Interviewer: The target is a phosphotyrosine protein phosphatase I domain-containing protein from Agaricomycotina.

Target sequence: MASTSDAPQLKVLIVCLGNICRSPMGEAVLQDIAKKRGLDIVVDSCGTAGYHVGDEPDERTIAVCQKHGVPISSHARKVAKSDFTQFTHILASDENNFKNLISIKPENATAEVRLWGSYLDGKSIPDPYYGRTNAFENVFQQCVRLSNAFLDDVTAKANL

Starting minibinder: QSIMAVLEPILNDDELKKARMAYDFARFGRKVGRKAAAGEPDEEAERELQDLYDQLMRALFGN

Structure prediction before any mutation:
Amino acid sequence: MASTSDAPQLKVLIVCLGNICRSPMGEAVLQDIAKKRGLDIVVDSCGTAGYHVGDEPDERTIAVCQKHGVPISSHARKVAKSDFTQFTHILASDENNFKNLISIKPENATAEVRLWGSYLDGKSIPDPYYGRTNAFENVFQQCVRLSNAFLDDVTAKANL
Amino acid sequence: QSIMAVLEPILNDDELKKARMAYDFARFGRKVGRKAAAGEPDEEAERELQDLYDQLMRALFGN
């Protein structure tokens, strides 16, 4: 029997394409829900492409997080091979992100790499980037559902 | 207020997508160009810039 105080710390990396829309939102939402459950986890996010590196999250992502009282603060970065040994879980926002992660995954990787939706309904998070501001509310709500599904799964396994 | 936020209520969906793609290309192109001019060219970033260009041309001209 493992207690939560003795279990290895969860270190979760949320991944999307540009690390300004879905993954910073997912990072913020997962961290907020984990804190509200009293879980001490590390959450970070990154992108599979580099064209936004150094940028703050998209203004629409910031706005929807602020609307829901969810703190958000990050700067975009690209996934590094070292992430596959520094994180326990790497969660892809969509199938293309997942394919990209698998293509660069080193042989010494220890992280569990999965589509985030595989914890709930198997669905990708649609990329809201080229859409309108109102699509960001839908993505936020999906991140809430996915965060709860992920935390339910990993806490149930730790209590076995 | 960003330029894209100003354009959102003005443009239809297709126009908005094209505007955002053009904005991305110009912005990322400037970053890539600055690194090259500083003597720190980034071949991967240059390939990503070419990919953005190809996507933009496909959206504008159907290729």

Designer: Every structure and every effect on binding here is computed, not measured.

Interviewer: Is a candidate with E8W and F28W predicted to bind more tightly than the starting design?

Designer: No, less tightly, so the start remains the baseline. The binder's E8, in helix 1, lies against target R132 and hydrogen-bonds to it and T133, while F28, in helix 2, rests on target G50 and Y51. The candidate cannot be placed reliably. Either tryptophan might be too bulky.

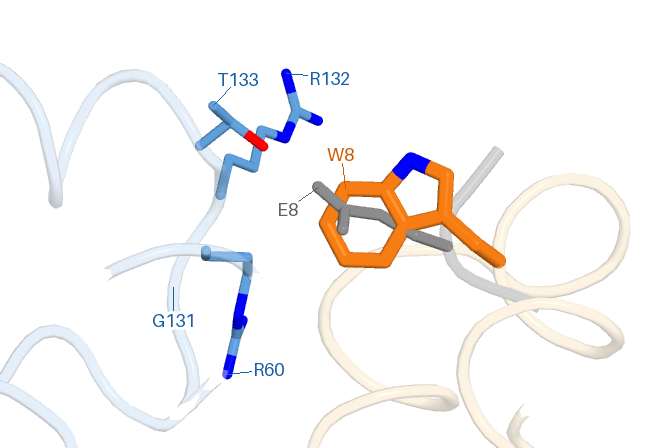
E8W near target R60, G131, R132 and T133, with the old side chain gray, the new one orange and target residues blue. Only one of the repeated predictions is pictured each time, with dashes for its possible hydrogen bonds; a bond that most other predictions lack is treated as absent in the text.

Interviewer: Do M4F and F28Y damage binding?

Designer: They don't; predicted binding improves, and both enter the baseline. Position 4, in helix 1, has no lasting target contact either way. Y28 keeps an aromatic ring against target G50 and Y51. Binder S2 gains a backbone hydrogen bond to target E59, while binder R20 loses its bond to target Y129's backbone. Neither replacement can be credited alone.

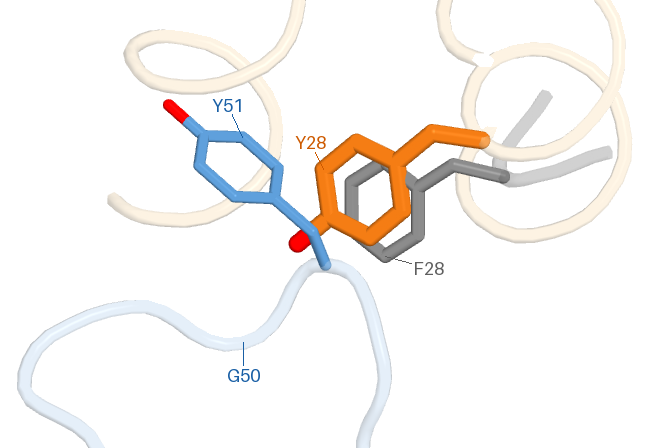
F28Y beside target G50 and Y51.

Interviewer: I need something at least as good as the baseline. Does a candidate with A5E, Y28L and E48D clear that bar?

Designer: No, its predicted binding falls far short. In helix 1, A5 only grazes target E59, and E5 brings a like charge near it. L28 loses target G50 and merely brushes Y51. In helix 3, E48 touches target A49 and Y51, hydrogen-bonds to G50's backbone and forms a salt bridge with K78; the shorter D48 keeps only Y51. Binder S2 also loses its backbone bond. Any of these could contribute.

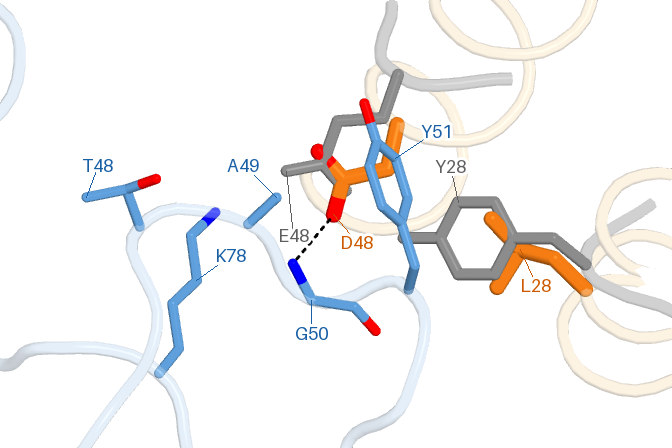
E48D and Y28L near target T48, A49, G50, Y51 and K78.

Interviewer: How does binding shift, if at all, with S2N and L16F?

Designer: It shifts sharply downward in the prediction. The binder's S2, in the opening loop, hydrogen-bonds to target E59, and L16, in helix 2, leans against target R132. Both replacements are larger and might crowd these partners, but no dependable arrangement emerges to show it.

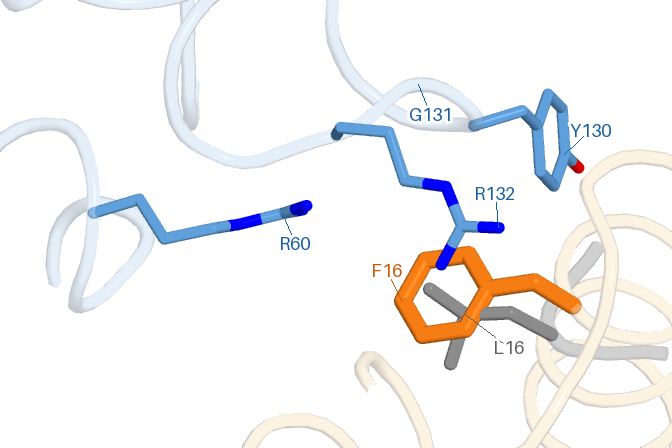
L16F near target R60, Y130, G131 and R132.

Interviewer: With K18Q, E44D and D54N, is the candidate expected to bind more tightly than the baseline?

Designer: Yes, more tightly, and all three carry forward. D44, in helix 3, keeps E44's salt bridge to target K78 despite being shorter. Binder positions 18, in helix 2, and 54, in helix 3, have no persistent target contact before or after. The contacts don't explain the gain.

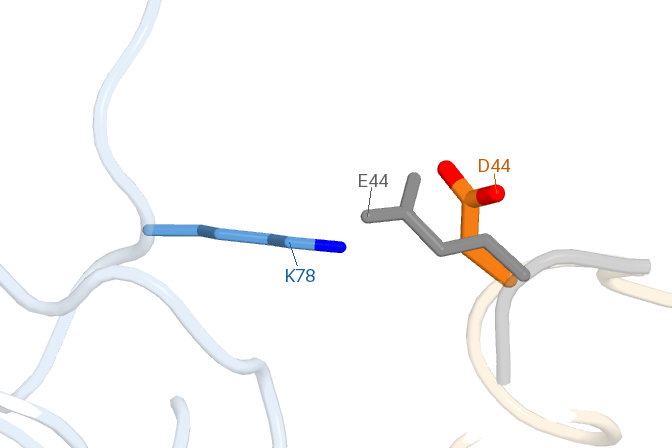
E44D beside target K78.

Interviewer: Do D24F and E48P harm binding?

Designer: They do; modelled binding suffers heavily, with no trustworthy placement. D24, in helix 2, hydrogen-bonds to target Y129 and Y130, which a phenylalanine side chain cannot do. Proline removes the charge that E48 offers target K78 and may also distort helix 3.

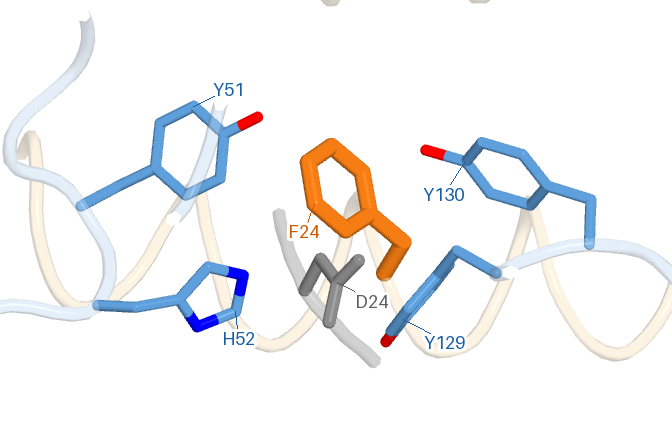
D24F near target Y51, H52, Y129 and Y130.

Interviewer: Does F25L at least equal the baseline?

Designer: Yes, predicted binding roughly matches it, though the baseline keeps F25. Neither side chain at this helix 2 position steadily engages the target, which may explain the tolerance.

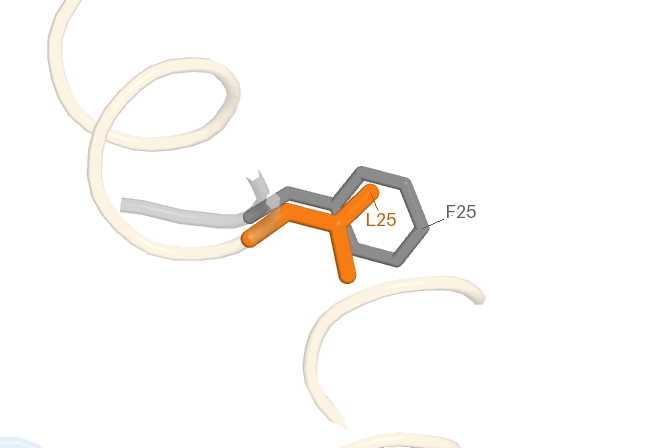
F25L, with no target residue close enough to draw.

Interviewer: Which way, if any, does R27N move binding?

Designer: Downward, by the computation. R27, in helix 2, forms a salt bridge with target D55, while the short, neutral asparagine finds no stable partner. Binder K31 also loses its hydrogen bond to target V53's backbone. As this replacement comes alone, it suggests that arginine's charge and reach are useful here.

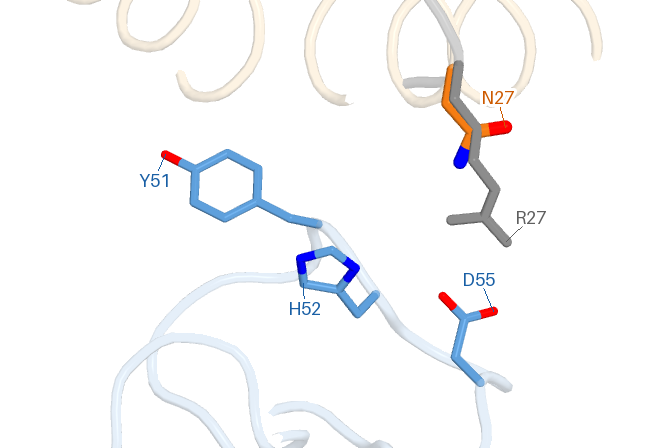
R27N near target Y51, H52 and D55.

Interviewer: Do E8D and D51E give tighter predicted binding than the baseline?

Designer: No, weaker. D8 keeps the backbone hydrogen bond to target R132 and gains a salt bridge with it, but loses E8's snug fit against R132 and its bonds to T133. Binder position 51, in helix 3, only skims target Y51 either way. Glutamate's length may matter at position 8, though the effects aren't separated.

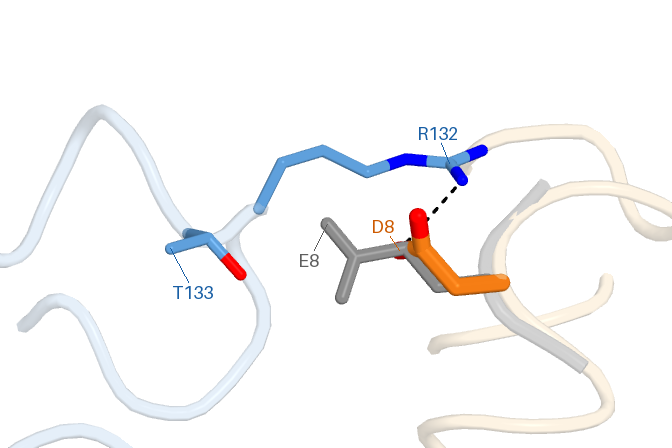
E8D beside target R132 and T133.

Interviewer: Is binding damaged by R20E, E48D and L52E?

Designer: It is; predicted binding suffers badly, and the candidate's position is uncertain. R20, in helix 2, rests against target Y130 but sits near the like-charged target R60, so reversing its charge looks reasonable. Yet the candidate also shortens E48 and puts a charge where L52, in helix 3, offers target Y51 a hydrophobic surface. The reversal can't be judged separately.

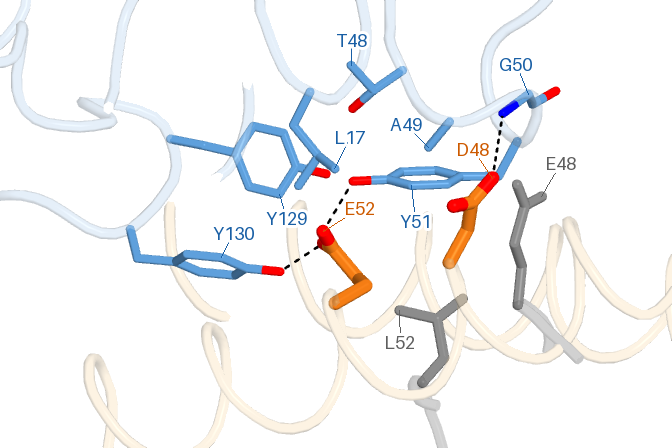
E48D and L52E near target L17, T48, A49, G50, Y51, Y129 and Y130.

Interviewer: Does K31Y meet the baseline's standard?

Designer: Yes, it is predicted to surpass it, and Y31 joins the baseline. In helix 2, K31 hydrogen-bonds to target V53's backbone, whereas tyrosine holds no regular target contact. That bond appears dispensable, but its loss doesn't explain the improvement.

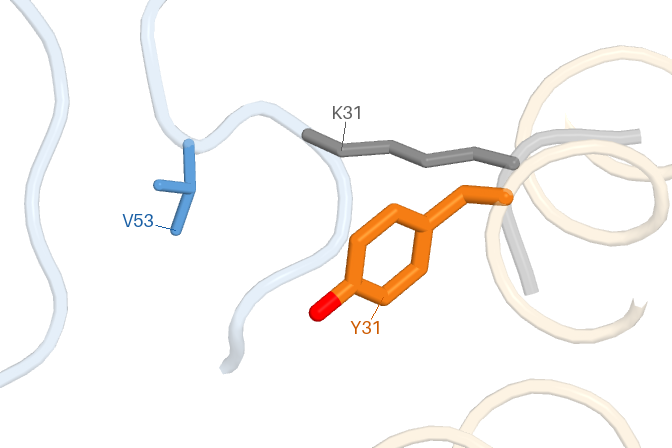
K31Y beside target V53.

Interviewer: What happens to binding with R20E, D24E and E48M?

Designer: It is predicted to drop steeply, and the complex cannot be modelled with confidence. The replacements reverse R20's charge beside target Y130, lengthen the acid that bonds to target Y129, and neutralize E48, which in this baseline also makes a backbone hydrogen bond with target Y51. Methionine has the length but cannot form a salt bridge with target K78, one possible cause.

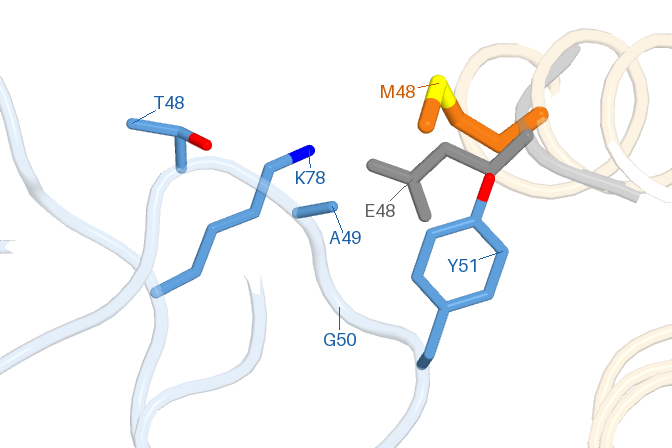
E48M, laid onto the earlier design's pose, near target T48, A49, G50, Y51 and K78.

Interviewer: Would S2R, E8D and D24Y be expected to tighten binding?

Designer: No, to loosen it greatly, with no reliable binding mode. Arginine could in principle pair with target E59, but is far larger than S2. Aspartate shortens E8's reach toward target T133, and tyrosine puts a bulky ring where D24 meets target Y129. Their individual effects are unknown.

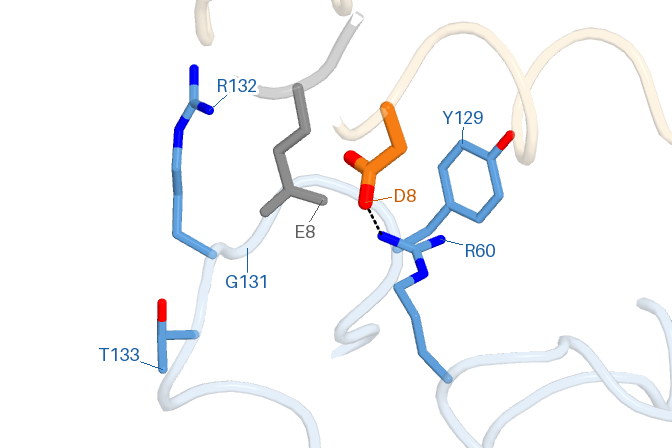
E8D near target R60, Y129, G131, R132 and T133.

Interviewer: Do L11Y, M21L and D24F hurt binding?

Designer: They do; computed binding suffers severely, and the placement is unclear. L11, in the loop after helix 1, bonds to target R132 through its backbone, which tyrosine could in principle also do. M21, in helix 2, lies against target Y130, where branched leucine may fit differently. D24F again removes a hydrogen-bonding side chain facing target Y129, making it a suspect.

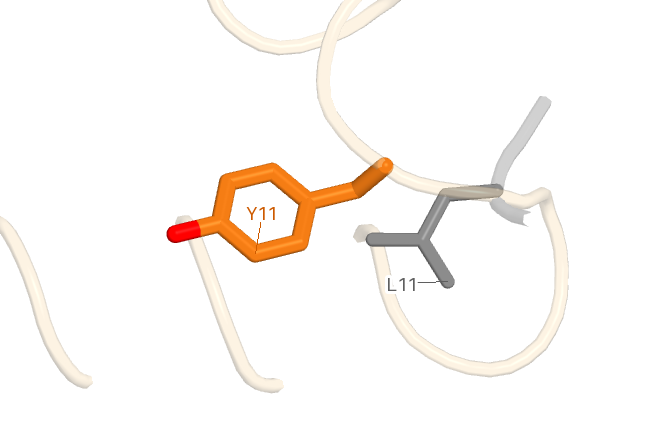
L11Y, laid onto the earlier design's pose, with no target residue close enough to draw.

Interviewer: Is a candidate with E8W, D13W and M21V at least as good as the baseline?

Designer: No, it is predicted to fall well below, without a credible fit. D13, in helix 2, forms a salt bridge with target R132, so the tryptophans remove both acids flanking that arginine. Valine also has less reach toward target Y130 than methionine. Either loss could matter.

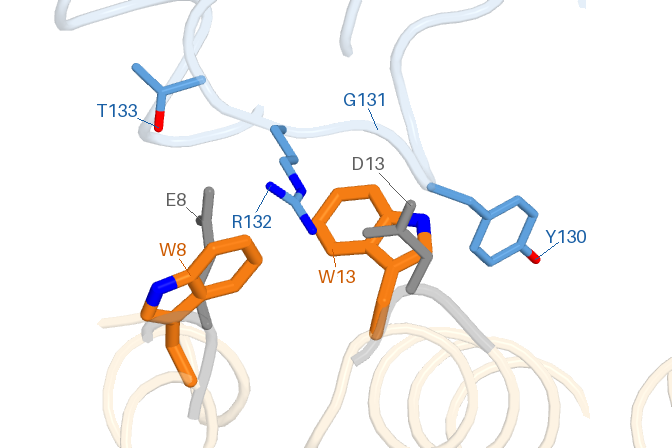
E8W and D13W near target Y130, G131, R132 and T133.

Interviewer: Does binding shift with L11Q and Y28L?

Designer: It shifts far downward in the model, which finds no convincing arrangement. Glutamine might alter the binder loop that bonds to target R132. Leucine removes the flat ring against target G50 and Y51, echoing the contact lost with L28 earlier, but again it isn't tested alone.

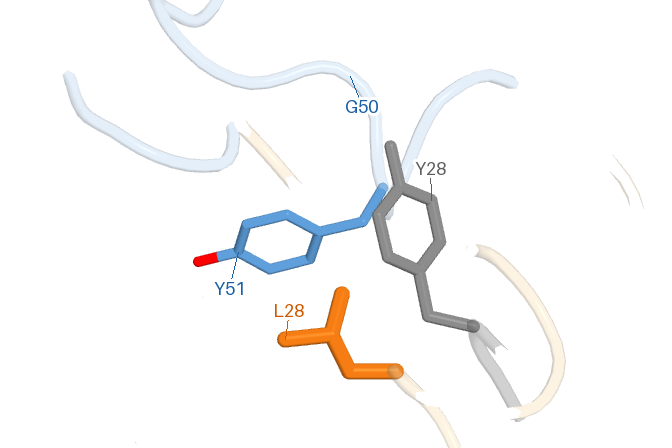
Y28L beside target G50 and Y51.

Interviewer: With R27K, L52M and F61Y, is predicted binding tighter than the baseline's?

Designer: No, much weaker. K27 keeps the salt bridge to target D55, M52 still lies against target Y51, and position 61, in helix 3, has no settled target contact either way. Elsewhere, binder E8 loses its close packing with target T133, and binder E48 its backbone bond to Y51. These modest changes don't readily account for so large a drop.

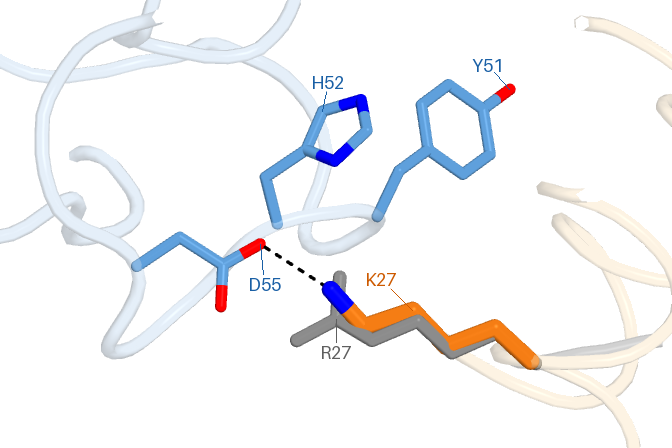
R27K near target Y51, H52 and D55.

Interviewer: Does M21R damage binding?

Designer: It does; predicted binding suffers greatly. Arginine still rests against target Y130, as methionine does, while binder E8 again loses its packing with target T133. The contacts say little about why. A charge may be costly against this aromatic patch, though the candidates containing uncharged leucine or valine here also fare poorly.

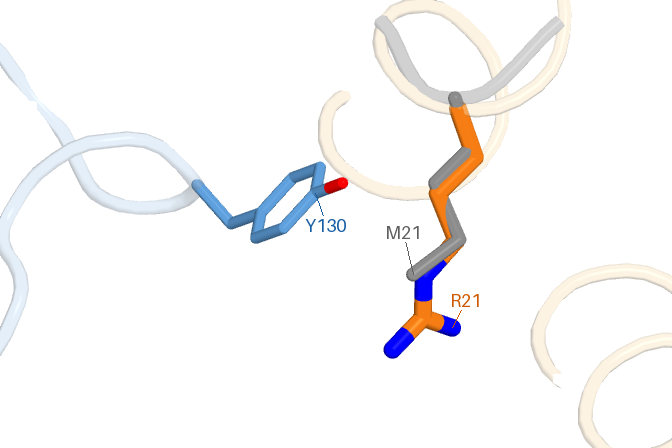
M21R beside target Y130.

Interviewer: Which design comes out best overall?

Designer: The baseline carrying M4F, K18Q, F28Y, K31Y, E44D and D54N. It is predicted to bind far better than the start, with a confidently modelled interface.

Its sequence is: QSIFAVLEPILNDDELKQARMAYDFARYGRYVGRKAAAGEPDEDAERELQDLYNQLMRALFGN

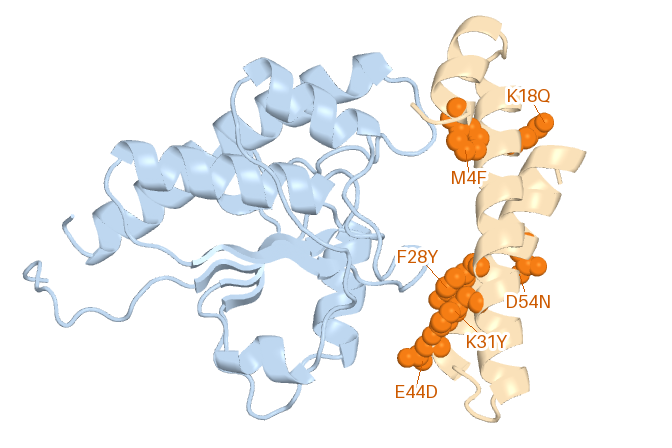
The final complex, with the target pale blue, the binder pale orange and side chains that differ from the start as orange spheres.

Interviewer: What does this target want from a binder?

Designer: The predictions favor acids at binder positions 8 and 13 around target R132, with glutamate at 8 to reach T133. Binder L11's backbone and L16's side chain support that patch, and a small serine at 2 bonds to target E59.

Along helix 2, they favor methionine at 21, with K17 and R20, against target Y130; aspartate at 24 for Y129; arginine at 27 for D55; and tyrosine at 28 over G50 and Y51. Tyrosine is preferred to lysine at 31, for unclear reasons. In helix 3, they favor an acid at 44 and glutamate at 48 for target K78, with E48 and hydrophobic L52 meeting Y51.

The clearest things to avoid are arginine at 21 and asparagine at 27, each predicted to weaken binding alone. Evidence from combined replacements also argues against tryptophan at 8, aromatic rings at 24, leucine at 28, and shortening the glutamates at 8 and 48 or removing their charge.